# Shaping a minibinder against threonylcarbamoyl-AMP synthase

The target is threonylcarbamoyl-AMP synthase from Riesia pediculicola, an enzyme that makes a precursor for tRNA modification.

Target sequence: MKNSELLKIIWALKNGEIIAYPAESVFSLGCDPDNDKTIQKLLTLKNRSWEKGFILVSDNYDKLTKYIDDKKLTKFQKRIISFHDTFFPRTWVVPAKKCVSKLITGQFKSIAIRISRFEYIKNICLNYGKPIISTSANISNDAPCRTKNEVAKKFNQCVRTMNGKTLGNFQHSIVQDLLNGYLYRKR

Starting binder, 64 residues: SKSERLLKELEELMKAMTPEDRETARKHAKAQADVVIKHIDTETADPYISAIDMLVRLAREENQ

Computed backbone of the complex, before any changes:
């Protein structure tokens, strides 16, 4: 991956822009989780209710400790968050710190988090030093964008798009409660 | 058998766990078996073995 292209994405995040980047299955949209103005732009762009919240994606657990109420988690429970399942990646629903923006948690007291080994996500998080917002690159219930060209056509200049390719037919993430193990019916 | 070895290892690892973590482990093992049954051809993966293997791997990492 070219370092100069990654630096443009990092610059975009620092300056409150929405980015588009390859995730495992489809392109995702993201932004700085600490920039409520940009998160609000993302909600508007997607025509999405604030009540639904967003997923935070990171390359590791330590970057997520600012957002997770980790005093409510045992060491064993924290290890589950980083566990890589053979069959399906997980998006973990965990207790959120009270200070986390409602634009991220939505109407819930929990936060949805995912640890990813995918090179584009890992490189962004390593160089930015923070997790990022992750949501599919679509508006409302439309099919998500799968290529950079589709992102450009759908979102034009509203987002800064990273070069790269998804894994294609990669299986979707299962949304699961960390504390009780419950499998959410979503996505 | 492989399942017997995994069960014996799991029993030893769980002795070192708190009651809270053992309950978390049980809930996650059940959920993992449900994932295999619901989303994967059971001829490709055994739900019981997959759940035990997950718990053994998680419990080993706790001691590191």
């Amino acid at each position: 991956m070219k370092n100069s292209e990654l630096l443009k994405i990092i610059w975009a995040l620092k300056n409150g822009e929405i980015i588009a980047y390859p995730a495992e299955s489809v392109f995702s949209l993201g932004c700085d989780p600490d920039n409520d103005k940009t998160i609000q732009k993302l909600l508007t762009l997607k025509n999405r209710s604030w009540e639904k919240g967003f997923i935070l994606v990171s390359d590791n657990y330590d970057k997520l400790t600012k957002y997770i109420d980790d005093k409510k988690l045992t060491k064993f429970q924290k290890r589950i968050i980083s566990f890589h399942d053979t069959f399906f990646p997980r998006t973990w629903v965990v207790p959120a710190k009270k200070c986390v923006s409602k634009l991220i948690t939505g109407q819930f007291k929990s936060i949805a988090i995912r640890i990813s080994r995918f090179e584009y996500i890992k490189n962004i998080c390593l160089n930015y030093g923070k997790p990022i917002i992750s949501t599919s690159a679509n508006i409302s219930n439309d099919a998500p964008c799968r290529t950079k060209n589709e992102v450009a056509k759908k979102f034009n200049q509203c987002v800064r798009t990273m070069n790269g390719k998804t894994l294609g037919n990669f299986q979707h993430s299962i949304v699961q409660d960390l504390l009780n193990g419950y499998l959410y019916r979503k996505r | 058998s492989k399942s017997e070895r995994l069960l014996k290892e799991l029993e030893e690892l769980m002795k070192a766990m708190t009651p809270e973590d053992r309950e978390t482990a049980r809930k996650h093992a059940k959920a993992q078996a449900d994932v295999v049954i619901k989303h994967i051809d059971t001829e490709t993966a055994d739900p019981y073995i997959s759940a035990i293997d997950m718990l053994v791997r998680l419990a080993r990492e706790e001691n590191q």

The site on the target combines a helix bearing Phe76, Arg79 and Ile80, strands bearing Trp92, Ile174 and Gln176, and loops that mix hydrophobic Phe83, Phe88 and Leu183 with charged Asp85 and Arg90. Every structure and outcome here is computed, and none is measured.

Each design is made from the best design so far and compared with it. Changes carry forward only where stated.

## The polar contacts at target Asp85 and Arg90

Gln32, on the binder's second helix, hydrogen-bonds to target Asp85 and Arg90. What happens when Q32N shortens it by one carbon?

The change is expected to reduce affinity greatly. The calculation can no longer place the binder with confidence, which suggests that the starting arrangement depends on glutamine's reach.

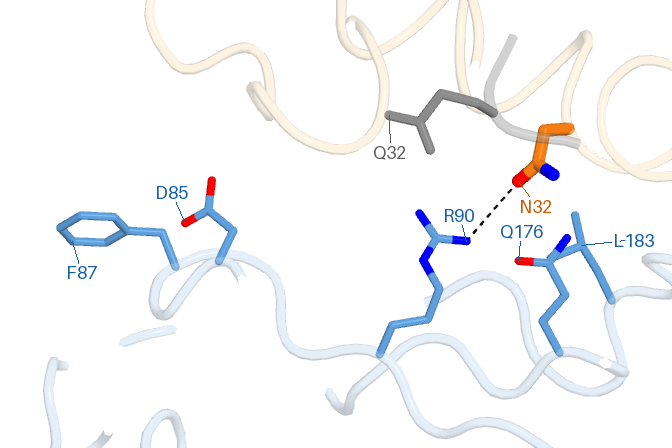
Q32N near target Asp85, Arg90 and Gln176, with the old side chain gray, the new one orange and target residues blue. The close-ups each come from a single predicted structure, whose polar contacts are dashed; the text goes by what most predictions agree on, which may be fewer bonds.

What if Q32N comes with E43P, which replaces a binder glutamate that has no stable contact with the target?

This pair is disfavored by the calculation. The binder shifts, Asn32 only grazes target Arg90, Gln176 and Leu183, and binder Leu6, Glu9 and Leu13 come against the target's phenylalanines. These contacts apparently fail to make up for the lost hydrogen bonds.

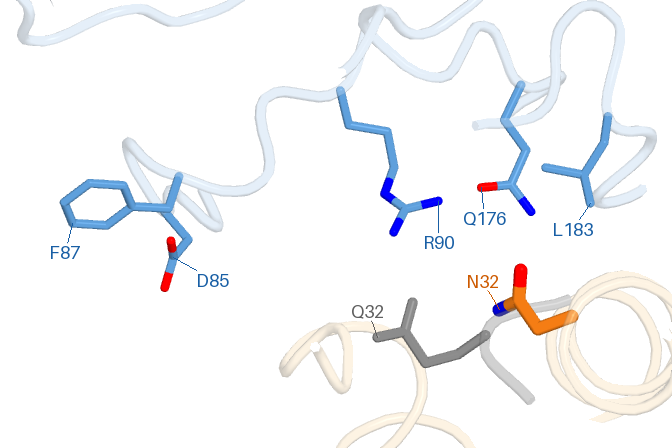
Q32N in the design that also carries E43P, with target Asp85, Arg90, Gln176 and Leu183.

## Between target Phe76 and Trp92

Binder Glu62 rests against target Phe76 and Arg79. Does removing its charge with E62Q matter?

Predicted affinity is essentially unchanged, and the starting design stays. Gln62 touches the same residues, so the charge seems to contribute little, and the loss of contacts with target Phe87 elsewhere has no evident cost.

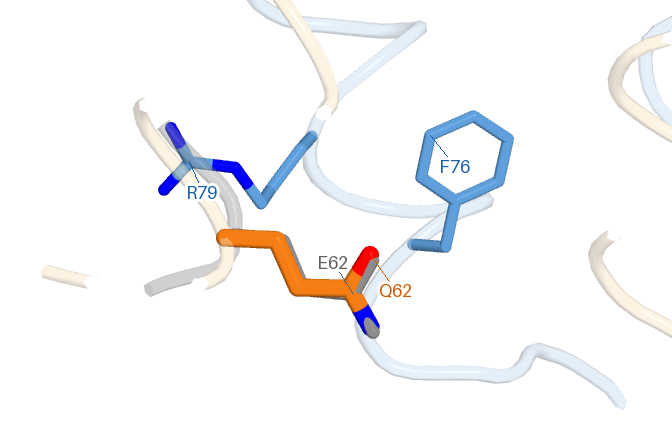
E62Q beside target Phe76 and Arg79.

Binder His28 touches target Ile80, Trp92, Leu178 and Gly181, and hydrogen-bonds to the backbone of Leu178. How does H28I fare together with E62Q?

The result is a better predicted binder, and both changes carry forward. In a shifted pose, Ile28 lies against target Trp92 and Gln176, bonding to the latter through its backbone, while Gln62 hydrogen-bonds to target Arg79. Binder Gln32 trades its old partners for target Gln176, and binder Asp46 and Pro47 reach target Phe88. Since E62Q alone makes little difference, H28I is the likelier cause, perhaps because a compact hydrophobic side chain lets the helices settle differently.

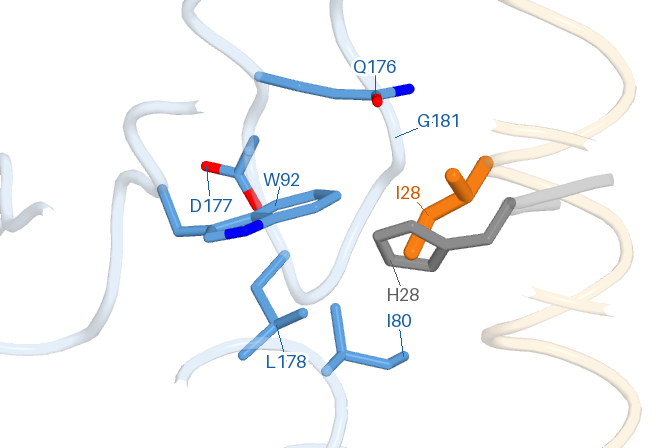
H28I among target Ile80, Trp92, Gln176 and Leu178.

## The target's strands and neighboring loops

Binder Ile28 now meets target Trp92 and Gln176, while binder Pro47 touches target Phe88 and Ile174 and bonds through its backbone to Arg90. What do I28Y and P47N do?

They are strongly disfavored by the calculation. Tyr28 contacts target Ile80, Leu178 and Gly181, much as histidine does, but misses Trp92. Asn47 keeps the backbone bond and loses target Phe88. Giving up either aromatic contact could explain the result.

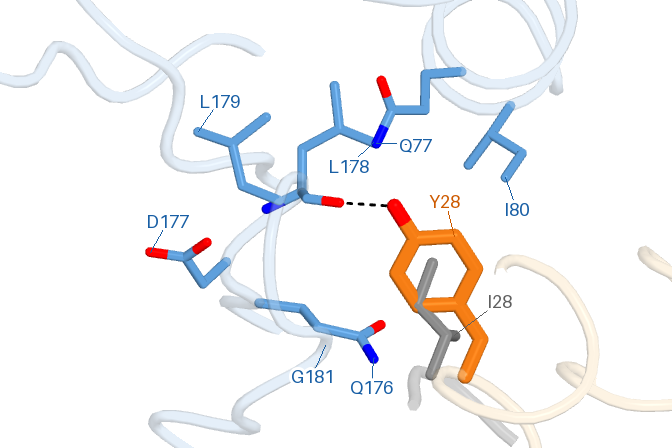
I28Y with target Ile80, Gln176, Leu178 and Gly181.

Binder Lys27 lies against target Asn180, and binder Gln62 touches target Phe76 while bonding to Arg79. What follows from making both more hydrophobic with K27V and Q62W?

Together they are expected to reduce affinity. Val27 touches target Asn180 and Gly181, and Trp62 meets target Lys75 and Phe76 without bonding to Arg79. Binder Asp46 and Pro47 also leave target Phe88, so the cost may lie partly away from the changed positions.

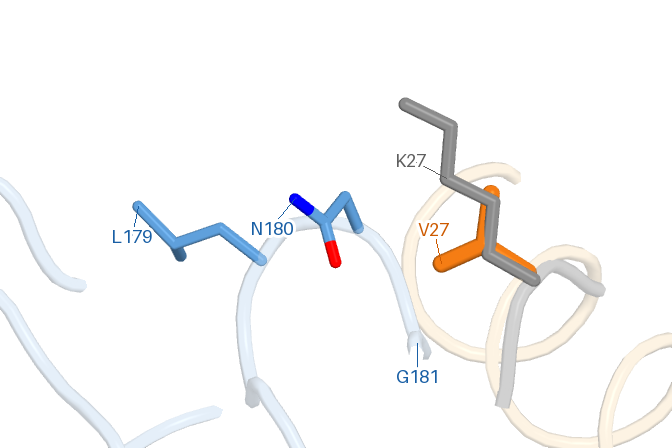
K27V beside target Leu179, Asn180 and Gly181.

P47W puts a large ring where the binder's proline meets target Phe88 and Ile174, and Q62E restores the charge facing target Arg79. How does this combination compare?

It is a much poorer predicted binder. Glu62 forms a salt bridge with target Arg79, but Trp47 exchanges target Phe88 for Arg185, and binder Ser50 loses its bond to target Asp85. Glutamate and glutamine behave alike at position 62 in the starting design, so suspicion falls on the tryptophan, although the pose now differs.

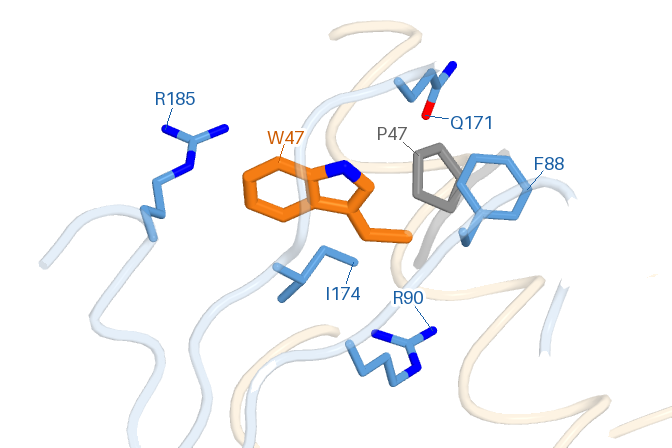
P47W with target Phe88, Arg90, Ile174 and Arg185.

## The hydrophobic patch around target Phe83

Leu58, on the binder's third helix, sits among target Phe76, Arg79, Ile80 and Phe83, with a backbone bond to Arg79. What is the effect of L58D?

The calculation disfavors it heavily and finds no reliable placement for the binder. Even with an arginine nearby, burying a carboxylate among hydrophobic side chains probably costs too much, since it must shed water and cannot replace leucine's packing.

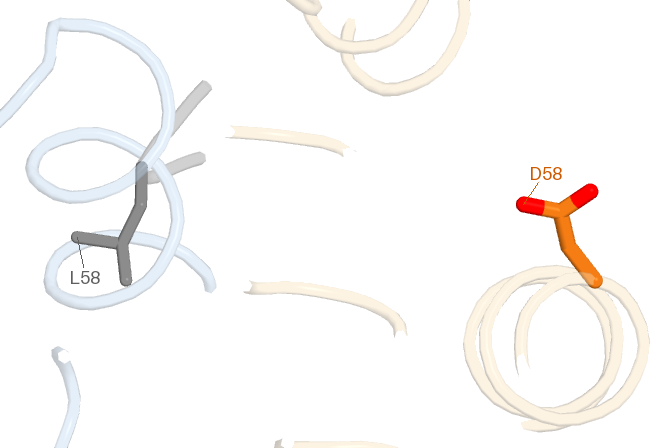
L58D, with the old binder laid onto the new pose and no target residue close enough to draw.

Next door, binder Arg57 makes no lasting contact with the target. What does R57T do?

This change is expected to enhance affinity, and it joins the best design so far. Thr57 just brushes target Phe83. Binder Ala25 gains contact with target Phe76 while Leu58 loses it, and binder Leu58 and Gln62 lose their bonds to target Arg79. These contacts do not explain the gain.

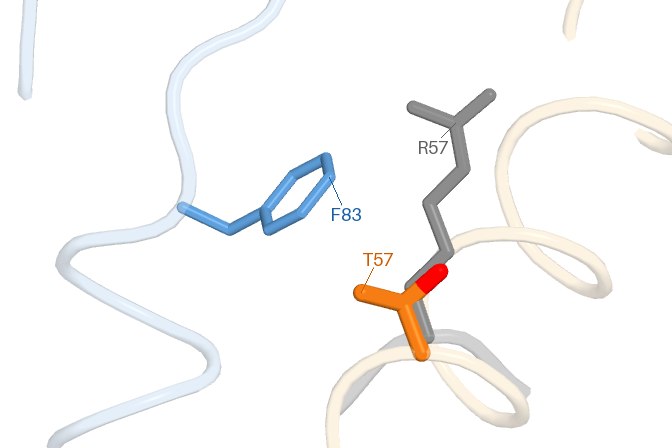
R57T near target Phe83.

Binder Asp21 hydrogen-bonds to target Thr74 and touches Phe76, while binder Ala51 lightly contacts target Arg90. What happens with tyrosines at both, D21Y and A51Y?

A large reduction in affinity is predicted. Tyr21 keeps its neighbors but loses the hydrogen bond. Tyr51 reaches target Phe83, Phe88, Arg90 and Trp92, yet binder Leu58 parts from Phe83. The added bulk may displace existing packing, though neither change can be blamed alone.

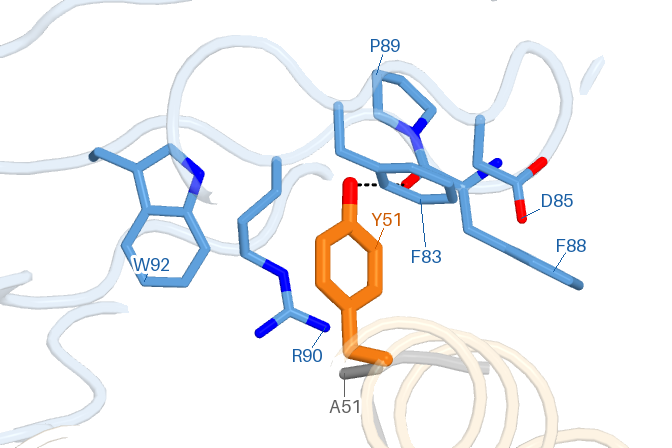
A51Y among target Phe83, Phe88, Arg90 and Trp92.

## Along the binder's second helix

In the best design so far, Gln32 bonds to target Gln176, and binder Val35 skims target Leu183. How does Q32N fare here, paired with V35K?

The calculation slightly favors the pair, and both changes are kept. Asn32 hydrogen-bonds to target Arg90 and Gln176, Lys35 lies against target Leu183, and binder Leu58 and Gln62 regain their bonds to target Arg79. The shorter amide may suit the shifted pose better than the starting one, but the small gain could equally come from lysine's long chain.

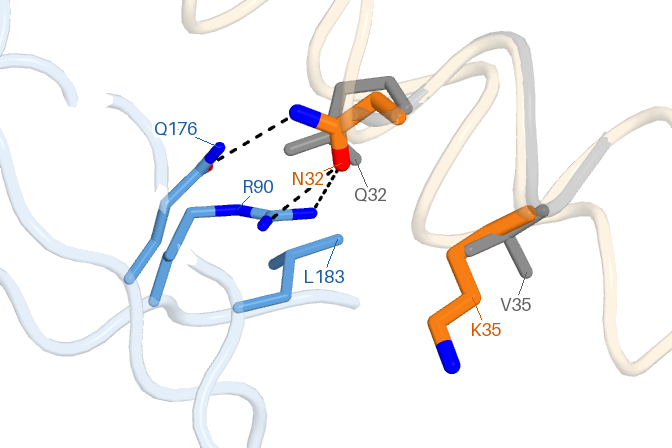
Q32N and V35K with target Arg90, Gln176 and Leu183.

Binder Ala25 is in faint contact with target Phe76, and binder Lys27 still meets target Asn180. What comes of A25M with K27N?

This design is a far poorer predicted binder. Met25 presses against target Phe76 and Asn27 bonds to the backbone of target Leu179, but the binder moves and Asn32 loses its hydrogen bonds. The local gains seem to come at the expense of the overall fit.

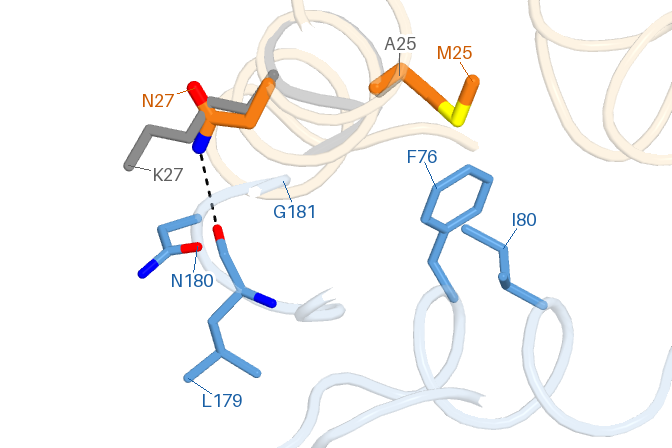
K27N and A25M with target Phe76, Leu179 and Asn180.

## Across both binding helices

Binder Asn32 bonds to target Arg90 and Gln176, and binder Leu58 contacts target Arg79, Ile80 and Phe83. How do N32D and L58V affect the design?

They are expected to reduce affinity sharply. Asp32 forms a salt bridge with target Arg90 and still bonds to Gln176, while Val58 keeps leucine's neighbors and adds target Phe76, but lacks the backbone bond to Arg79. Elsewhere, binder Thr24 and Asp46 lose packing. Valine may fill the patch less well, or the new charge may be costly to bury; the contacts do not settle which.

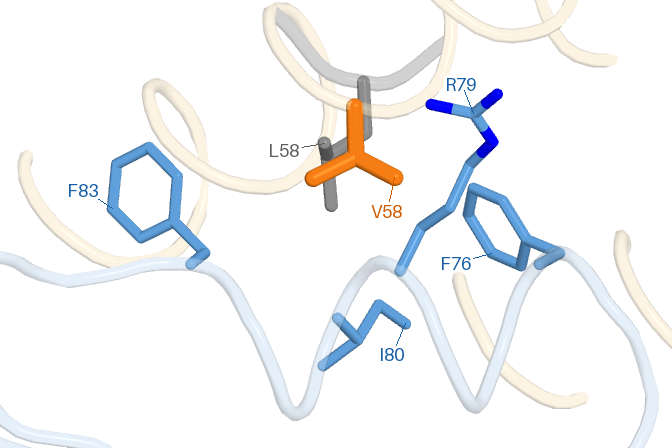
L58V among target Phe76, Arg79, Ile80 and Phe83.

Binder Asp21 bonds to target Thr74, and binder Met54 spans target Ile80, Phe83 and Trp92. What about the conservative pair D21E and M54L?

The calculation disfavors it. Glu21 touches target Phe76 without bonding to Thr74, and Leu54 reaches only target Phe83. Length and shape probably matter at one or both positions, even when chemical character is preserved.

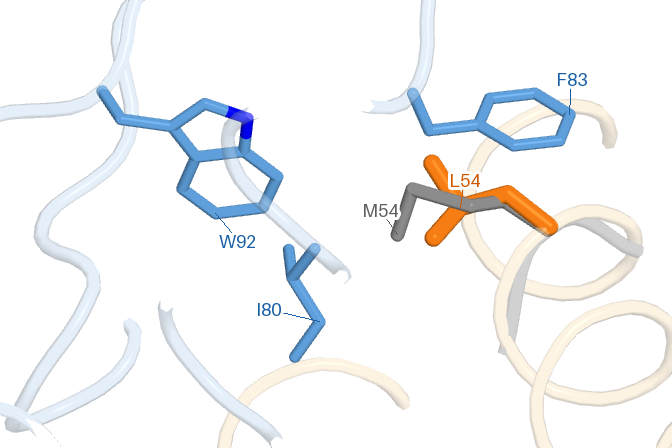
M54L with target Ile80, Phe83 and Trp92.

## The whole interface

The best design overall carries H28I, Q32N, V35K, R57T and E62Q. It is a far better predicted binder than the start, and its interface is modelled with confidence.

Final sequence: SKSERLLKELEELMKAMTPEDRETARKIAKANADKVIKHIDTETADPYISAIDMLVTLAREQNQ

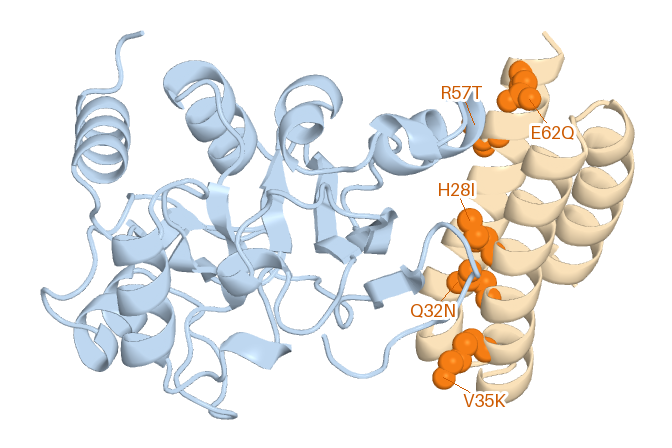
The final complex, with the target pale blue, the binder pale orange and side chains that differ from the start as orange spheres.

The predictions favor a hydrophobic center on the binder: compact Ile28 against target Trp92, flexible Met54 across target Ile80, Phe83 and Trp92, Leu58 beside target Ile80 and Phe83, and Pro47 against target Phe88 and Ile174.

Around it they favor polar groups of suitable reach, with binder Asp21 bonding to target Thr74 and a neutral amide at binder position 32, whose preferred length appears to depend on the pose or its neighbors. Threonine is preferred to arginine at binder position 57, while charge at 62 seems to matter little.

They argue most directly against aspartate at binder position 58. Designs that add large aromatics at 21, 28, 47, 51 or 62 are also disfavored, though each of those changes comes with another. Against this target, an added contact or salt bridge is a poor guide to predicted affinity when existing packing and hydrogen bonds are lost along with it.